The target was a glutaredoxin domain-containing protein from an unclassified Corynebacterium, and the sequence used may represent a single domain of it.

Target sequence: MTYHATVYSAPGCQRCRITALQLQKMGVDTTTVQIADHPDKAADMRARGELTLPLVEVSDEDGERFRWTDMRKDNLDALKALVNT

The starting binder was an antibody Fv, with residues numbered sequentially along each chain: VH: DVQLQESGPSLVKPSQTLSLTCSVTGDSITKQIWSWIRKFPGNRLEYMGYVGNSEATYYNPSLKSRISITRDTSKNQYYLDLNSVTTEDTATYYCANLENDYWGQGTLVTVSA VL: DIVLTQSPATLSVTPGNSVSLSCRASQSVGDDLHWYQQKSHESPRLLIKAASTLVSGIPSRFSGSGSGTDFTLSINSVETEDFGMYFCQQDYGELDTFGGGTKLEIK

Backbone model:
């Protein structure tokens, strides 16, 4: 499986930077974008009560596999395990 | 208003462990990234490491596993332990949350026989 | 490690004049370059984040520019409270690093 991640970030978001680096280190093709350029994503986060960046979306050939906000070591570890299988 | 305050000894002997506490008020340390940074004589700043969400940690490779950063969320404190210090570890130590620009006042630690 | 080289080491200026401080990175850091001020006996204070974003509450006479490897902090019409140390910092790499600083002092 080939995984792709989008990390929605903002200037000075330390947790966004750490998340993107961890995704890159595990070999996931990672794109970092500014949440300010994606108001639909910001609105969706507000509708879900998600107030903390990053927003992370991970997909494969079959569709979206993971979506989370904030820094989530548990989700990063789970994805790392999948990538290594 | 968020405040960070370093505490611990101001004098440590060579080969001992340097242990510092950062007490945080006004915000919970259970989220975000909580760092230690030191400033050497001569104004050189060095990032030492962090503890963050889910006990995630990072340590500057130059400190070669002599560093440990931990937290106690029930006390809203996080800690620096630096083992086997030498006089080259003499510095002003800051606890900080860089994302929000929160800094302690800094504490000078001198390593001397 | 990503090395940040600041120049000049000391910059003497008469209040009212404008100055520019340089920070050069040993490799590209994109826009992940931040500027701090530190006055004597104080903690660092963030002025500019992500190369050019002025932090809320920082006077508009401060501005930042550049991307990649070459960055500039500009102070238009220096005021007496501006004297002190200025550091650049990058967080593009896994390890944050700081420049050696520029001391801004009265001429």
């Amino acid at each position: 499986m080939t995984y792709h991640a989008t990390v929605y970030s903002a200037p000075g978001c330390q947790r966004c930077r750490i998340t993107a680096l961890q995704l890159q280190k595990m070999g996931v093709d990672t794109t970092t974008v500014q949440i300010a350029d994606h108001p639909d994503k910001a609105a969706d986060m507000r509708a879900r009560g998600e107030l903390t960046l990053p927003l992370v979306e991970v997909s494969d050939e079959d569709g979206e596999r993971f979506r989370w906000t904030d820094m989530r070591k548990d989700n990063l570890d789970a994805l790392k395990a999948l990538v290594n299988t | 208003d968020v405040q960070l305050q370093e505490s611990g000894p101001s004098l440590v002997k060579p080969s001992q462990t340097l242990s510092l506490t950062c007490s945080v008020t006004g915000d919970s340390i259970t989220k975000q990234i909580w760092s230690w940074i030191r400033k050497f004589p001569g104004n050189r700043l060095e990032y030492m490491g962090y503890v963050g969400n889910s006990e995630a940690t990072y340590y500057n490779p130059s400190l070669k596993s002599r560093i440990s950063i931990t937290r106690d969320t029930s006390k809203n404190q996080y800690y620096l332990d630096l083992n086997s210090v030498t006089t080259e570890d003499t510095a002003t130590y800051y606890c900080a949350n860089l994302e929000n620009d929160y800094w302690g006042q800094g504490t000078l630690v001198t390593v001397s026989a | 490690d990503i090395v940040l080289t600041q120049s000049p080491a000391t910059l003497s200026v008469t209040p009212g004049n404008s100055v520019s401080l340089s920070c050069r990175a040993s490799q590209s850091v994109g826009d992940d370059l931040h500027w701090y001020q530190q006055k004597s006996h104080e903690s660092p204070r963030l002025l500019i984040k992500a190369a050019s974003t002025l932090v809320s509450g920082i006077p508009s006479r401060f501005s930042g520019s550049g991307s990649g490897t070459d960055f500039t902090l500009s102070i238009n019409s220096v005021e007496t409270e501006d004297f002190g140390m200025y550091f650049c910092q990058q967080d593009y790499g896994e390890l944050d690093t700081f420049g050696g600083g520029t001391k801004l002092e009265i001429k």

The site comprised a loop at target residues Pro11 to Cys13, a helical stretch from Gln14 to Lys25, and a separate segment from Asp70 to Asp74. It mixed basic side chains, such as Arg15, Arg17 and Lys25, with the nonpolar Ile18, Leu21 and Met71. All structures and changes in binding described here were predicted by computation, not observed in experiments. Each mutant was made from, and compared with, the best design up to that point, called the reference.

The first mutant carried aspartate in place of heavy Ile33, glycine in place of heavy Leu98, asparagine in place of light Asp91 and isoleucine in place of light Tyr92. It was predicted to bind much more weakly. In the reference, Ile33 of CDR-H1 lay against target Gln14, Arg15, Ile18 and Met71, and Asp91 of CDR-L3 formed a salt bridge with target Arg17, while the other two residues were peripheral. The mutant could not be placed reliably on the target. A charge in a partly nonpolar patch and the loss of the salt bridge were both plausible causes.

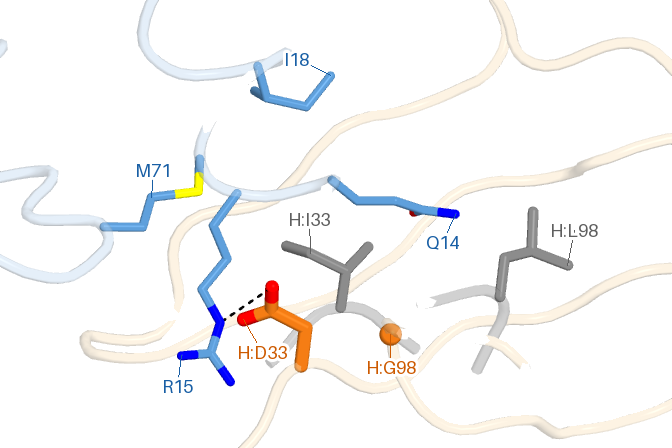
Aspartate in place of heavy Ile33 and glycine in place of heavy Leu98, near target Gln14, Arg15, Ile18 and Met71, with old side chains gray, new ones orange and target residues blue. The close-ups each come from a single predicted structure, whose polar contacts are dashed; a bond that most other predictions lack is treated as absent in the text.

Serine in place of light Gly93 was expected to leave affinity essentially unchanged, and the reference was retained. The backbone of this CDR-L3 glycine had hydrogen-bonded to target Arg17, whereas serine only grazed Arg17 and Leu21. That bond therefore appeared dispensable.

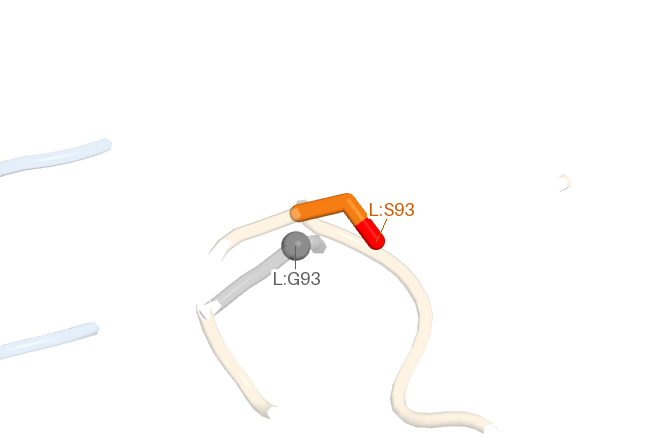
Serine in place of light Gly93, with no target residue near enough to be drawn.

With tryptophan in place of heavy Glu99 and phenylalanine in place of light Lys49, a large reduction in affinity was expected. Glu99 of CDR-H3 had rested against target Cys13 and Gln14 and paired with Arg15, and the framework residue Lys49 had contacted target Pro11. No dependable complex was obtained. Tryptophan removed the acid and may have crowded the target loop, although the phenylalanine could also have contributed.

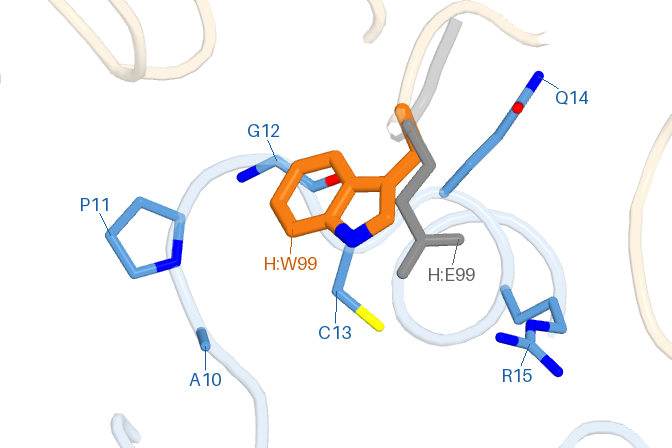
Tryptophan in place of heavy Glu99, overlaid on the reference pose beside target Ala10 to Arg15.

Another mutant combined tyrosine in place of heavy Ile33, aspartate in place of heavy Glu99, isoleucine in place of light Asp91 and asparagine in place of light Gly93. Predicted binding was far weaker, and the orientation on the target was uncertain. The changes enlarged a closely surrounded side chain, shortened the partner of target Arg15 and removed an acid from target Arg17. Their individual effects could not be separated.

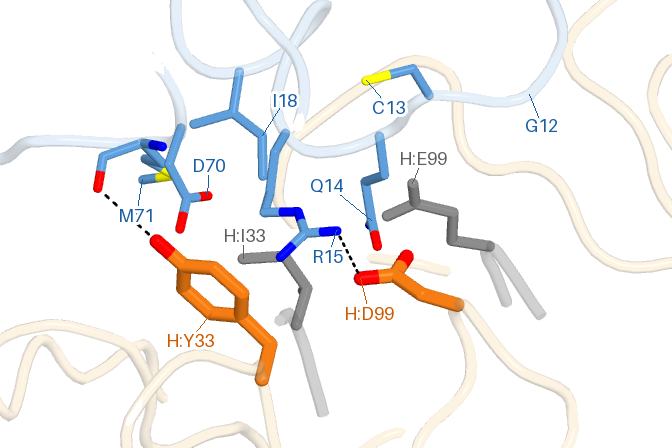
Tyrosine in place of heavy Ile33 and aspartate in place of heavy Glu99, with target Gly12 to Arg15, Ile18, Asp70 and Met71.

Threonine in place of heavy Asn53, together with glutamate in place of light Thr53, was expected to reduce affinity sharply. Asn53 of CDR-H2 had hydrogen-bonded to target Asp70 and to the backbone of Met71, while Thr53 of CDR-L2 had only skimmed target Pro11. The new contacts could not be established, but a shorter, branched threonine would be unlikely to reproduce the bonds of the amide.

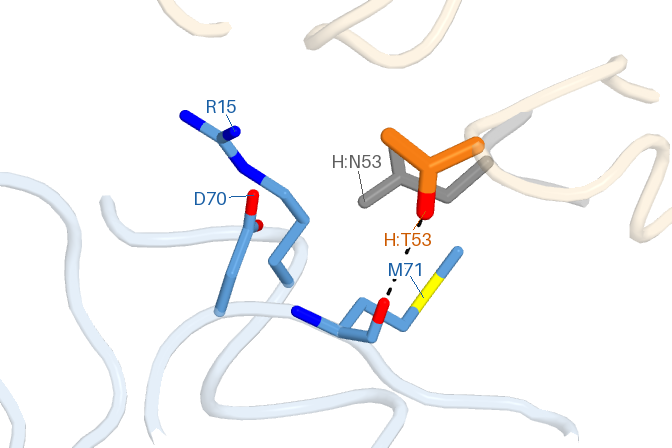
Threonine in place of heavy Asn53, near target Arg15, Asp70 and Met71.

The mutant with isoleucine in place of heavy Ser54 was predicted to bind much more weakly. This CDR-H2 serine had sat against target Lys73, and its replacement alone left the binding mode unresolved. A branched, nonpolar side chain may have fitted poorly beside this charged part of the target.

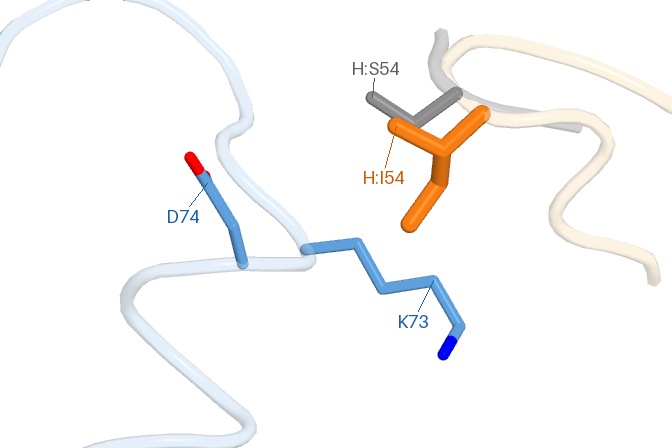
Isoleucine in place of heavy Ser54, overlaid on the reference pose near target Lys73 and Asp74.

Placing tryptophan at both heavy Tyr50 and heavy Leu98 was expected to reduce affinity greatly. Tyr50 of CDR-H2 had covered target Ile18, and Leu98 of CDR-H3 had lain at the edge of target Gln14. No convincing arrangement emerged, possibly because the larger rings left too little room for the target helix.

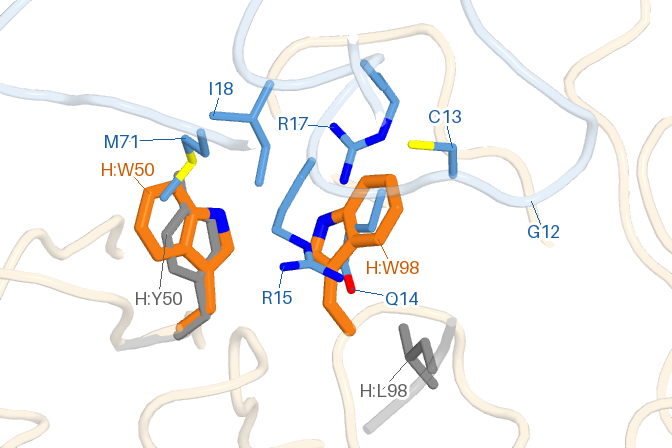
Tryptophan in place of heavy Tyr50 and Leu98, overlaid on the reference pose with target Gly12 to Arg15, Arg17, Ile18 and Met71.

Aspartate in place of both heavy Glu99 and light Glu94 gave a mutant predicted to bind far more weakly. The glutamates had formed salt bridges with target Arg15 and Lys25, respectively, and the mutant had no well-defined position on the target. Since both charges were preserved, the length or shape of at least one side chain probably mattered.

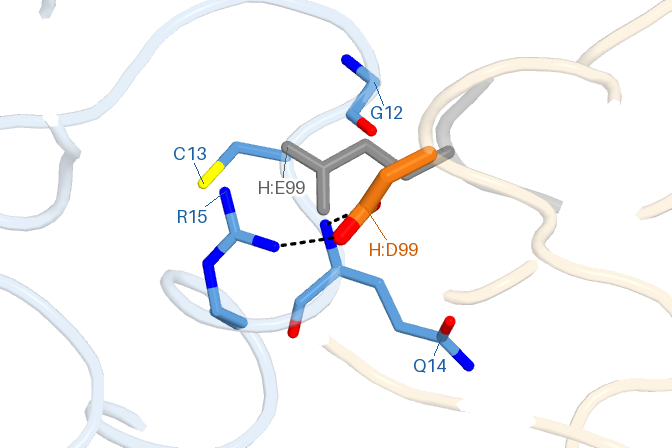
Aspartate in place of heavy Glu99, beside target Gly12 to Arg15.

Arginine in place of heavy Glu99 was expected to reduce affinity. The change put a positive charge where an acid had paired with target Arg15. Repulsion or crowding was a reasonable explanation, although the modelled complex was too uncertain to confirm either.

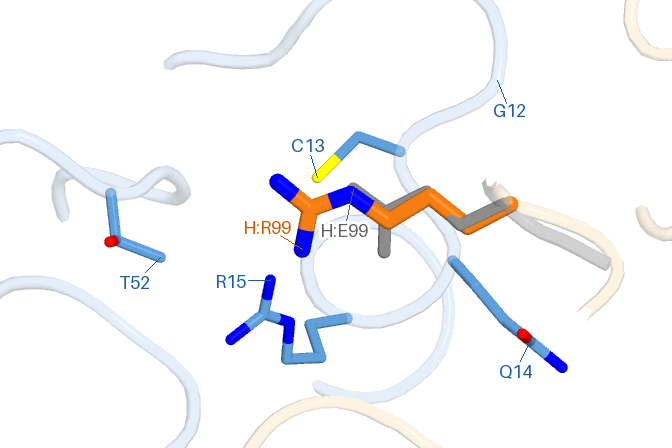
Arginine in place of heavy Glu99, overlaid on the reference pose with target Gly12 to Arg15 and Thr52.

The next mutant had threonine in place of heavy Ser35, isoleucine in place of heavy Tyr50, glycine in place of light Ala50 and methionine in place of light Glu94. Its predicted affinity was greatly reduced, and it could not be docked reliably. Ser35 had been marginal to target Gln14, but Tyr50, Ala50 and Glu94 had engaged target Ile18, Pro11 and Lys25, respectively. Smaller side chains at Ile18 and Pro11, or the missing acid at Lys25, could have been responsible.

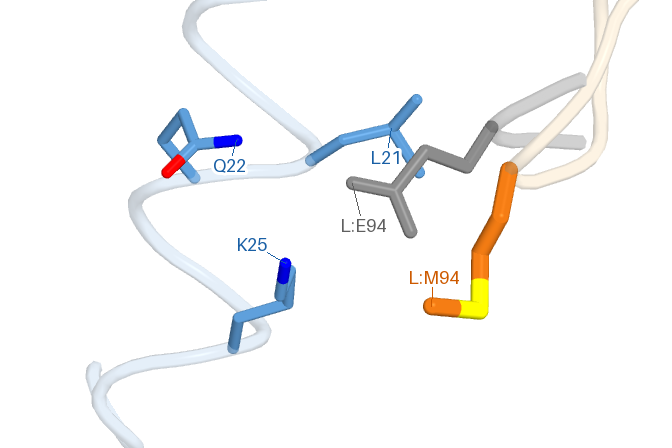
Methionine in place of light Glu94, overlaid on the reference pose near target Leu21, Gln22 and Lys25.

With serine in place of heavy Lys31 and lysine in place of light Tyr92, the antibody was predicted to bind more tightly, and this mutant became the reference. Lys31 of CDR-H1 had formed a salt bridge with target Asp70, whereas serine hydrogen-bonded to both Asp70 and Arg15. A hydroxyl can donate and accept hydrogen bonds, which may have suited these oppositely charged neighbours. Lys92 kept the tyrosine's faint contact with target Arg17 and lost that with Leu21. Neither change was tested alone.

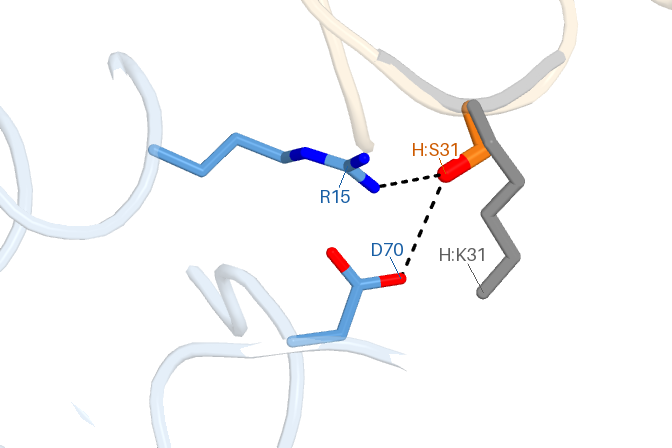
Serine in place of heavy Lys31, with target Arg15 and Asp70.

No appreciable shift in affinity was expected from proline in place of light Ala50, and the change was not kept. Like alanine, proline at this CDR-L2 position rested on target Pro11, but the neighbouring light Lys49 lost its contact with that residue. This edge of the interface seemed to tolerate some rearrangement.

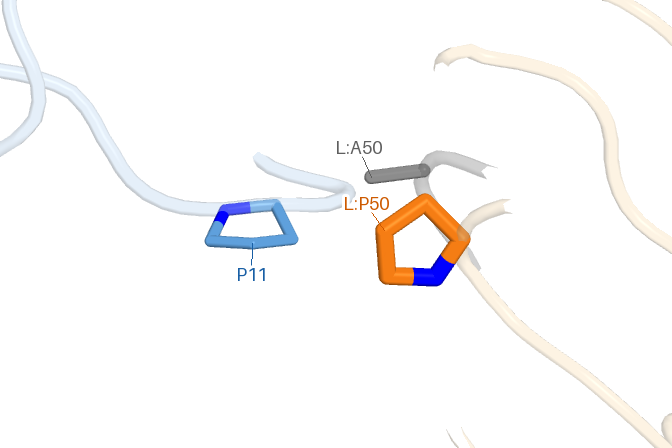
Proline in place of light Ala50, beside target Pro11.

A mutant with glycine in place of heavy Asn53 was predicted to bind more weakly. The hydrogen bonds to target Asp70 and the Met71 backbone disappeared, leaving only a glancing contact with Met71. This single change suggested that the asparagine side chain helped to secure the target loop.

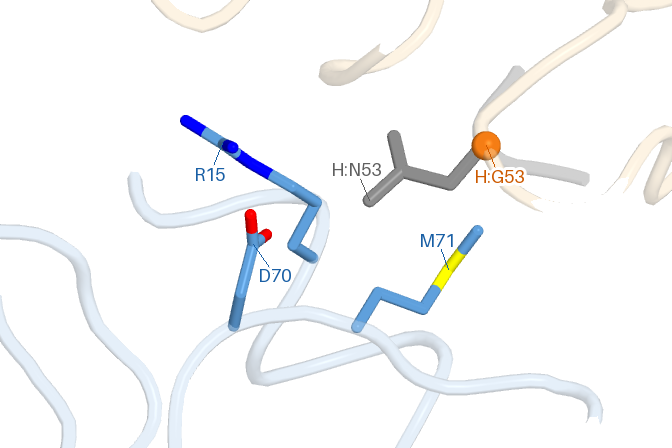
Glycine in place of heavy Asn53, near target Arg15, Asp70 and Met71.

Four heavy-chain changes were then combined: arginine in place of Ser31, asparagine in place of Ser54, aspartate in place of Glu55 and leucine in place of Ala56. Together they were expected to enhance affinity, and all were carried into a new reference. Arg31 exchanged the serine's hydrogen bonds for a salt bridge with target Asp70. Asn54 stayed against target Lys73 and added a hydrogen bond to its backbone. Leu56 lay against target Met71 and Lys73, where alanine had scarcely reached Met71, and position 55 made no persistent contact before or after. The fuller coverage of this segment may have outweighed the accompanying loss of the salt bridge between heavy Glu99 and target Arg15.

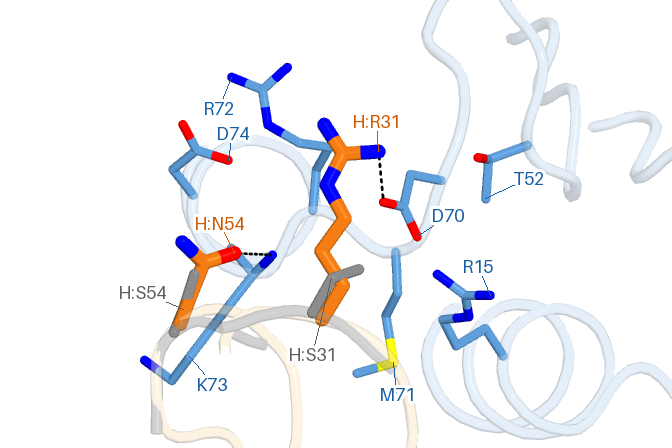
Arginine in place of heavy Ser31 and asparagine in place of heavy Ser54, with target Arg15, Thr52 and Asp70 to Asp74.

Leucine in place of heavy Ile33, with glutamine in place of heavy Leu56, was expected to reduce affinity substantially. Leu33 touched the same target residues as isoleucine, but Gln56 contacted Lys73 without Met71, and heavy Asn54 disengaged from Lys73. Heavy Glu99 regained its salt bridge with target Arg15 and bonded to its backbone, evidently without compensating. A looser hold by CDR-H2 was a likely cause, though a poorer fit of Leu33 was not excluded.

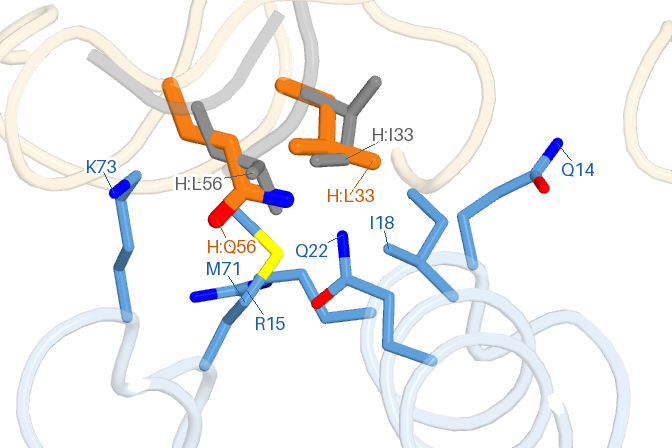
Leucine in place of heavy Ile33 and glutamine in place of heavy Leu56, with target Gln14, Arg15, Ile18, Gln22, Met71 and Lys73.

A further mutant had arginine in place of heavy Thr30, threonine in place of heavy Gln32, tyrosine in place of heavy Leu56 and aspartate in place of light Gly93. It was predicted to bind much more weakly. Position 30 remained without lasting contact, and Thr32 lay against target Arg15 as glutamine had. Tyr56 kept target Met71 and Lys73 and added a hydrogen bond to Gln22, while the Asp93 backbone bonded to target Arg17. Heavy Glu99 also paired again with Arg15, and light Glu94 bonded to Gln22. These added contacts did not explain the outcome.

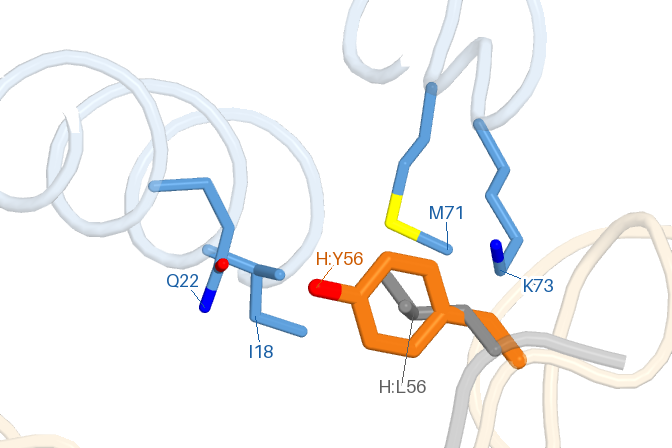
Tyrosine in place of heavy Leu56, with target Ile18, Gln22, Met71 and Lys73.

Proline in place of light Asp96 was expected to enhance affinity and was adopted. Asp96 of CDR-L3 had formed a salt bridge with target Arg17, which proline only brushed, so direct contacts did not account for the gain. Light Asp91 still paired with Arg17, and a second acid may have cost more to desolvate than it returned. Proline may also have stiffened the loop.

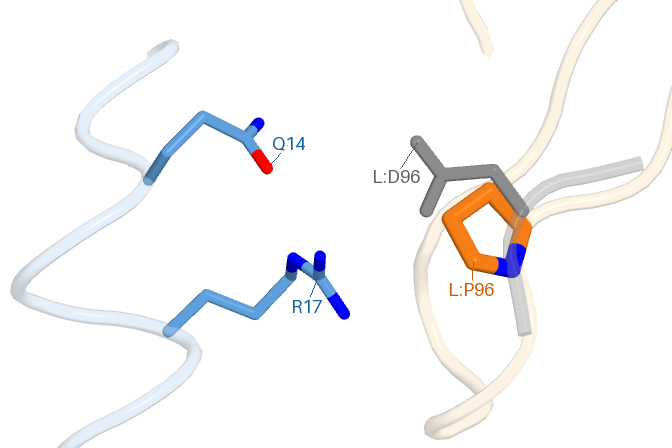
Proline in place of light Asp96, near target Gln14 and Arg17.

This mutant was the best design overall. It had a confidently modelled interface and was predicted to bind much more tightly than the starting antibody, from which it differed by heavy Arg31, Asn54, Asp55 and Leu56 and light Lys92 and Pro96.

Final sequence: VH: DVQLQESGPSLVKPSQTLSLTCSVTGDSITRQIWSWIRKFPGNRLEYMGYVGNNDLTYYNPSLKSRISITRDTSKNQYYLDLNSVTTEDTATYYCANLENDYWGQGTLVTVSA VL: DIVLTQSPATLSVTPGNSVSLSCRASQSVGDDLHWYQQKSHESPRLLIKAASTLVSGIPSRFSGSGSGTDFTLSINSVETEDFGMYFCQQDKGELPTFGGGTKLEIK

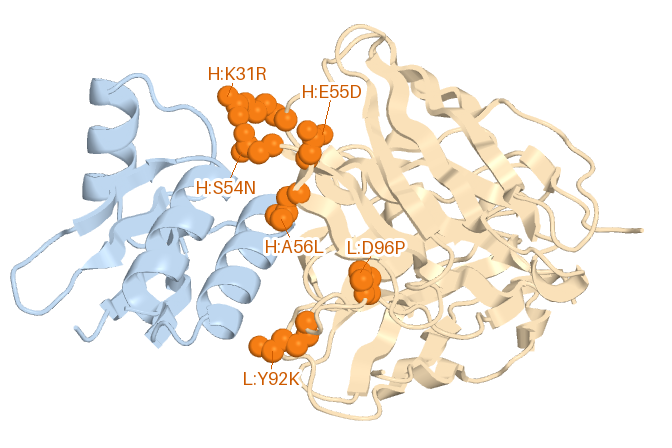
The final complex, with the target pale blue, the binder pale orange and side chains that differ from the start as orange spheres.

Overall, the predictions favored a heavy chain that gripped target Asp70 to Lys73. It used a hydrogen-bond donor at position 31 for Asp70, Asn53 for Asp70 and the Met71 backbone, a compact polar residue at 54 for Lys73, and leucine at 56 over Met71 and Lys73. Along the target helix, the favored design kept heavy Gln32 against Arg15, heavy Ile33 and Tyr50 against Ile18, and heavy Glu99 beside Cys13 and Gln14. Light Asp91 and Glu94 supplied acids for target Arg17 and Lys25, and proline was preferred to another acid at light 96. Many of these preferences rested on combined changes and remained tentative.

The clearest changes to avoid were glycine at heavy 53, isoleucine at heavy 54 and arginine at heavy 99. Combinations that replaced heavy Ile33 or Tyr50, or shortened or removed the acids at heavy 99, light 91 or light 94, were also disfavored. Additional salt bridges and hydrogen bonds did not by themselves ensure tighter predicted binding.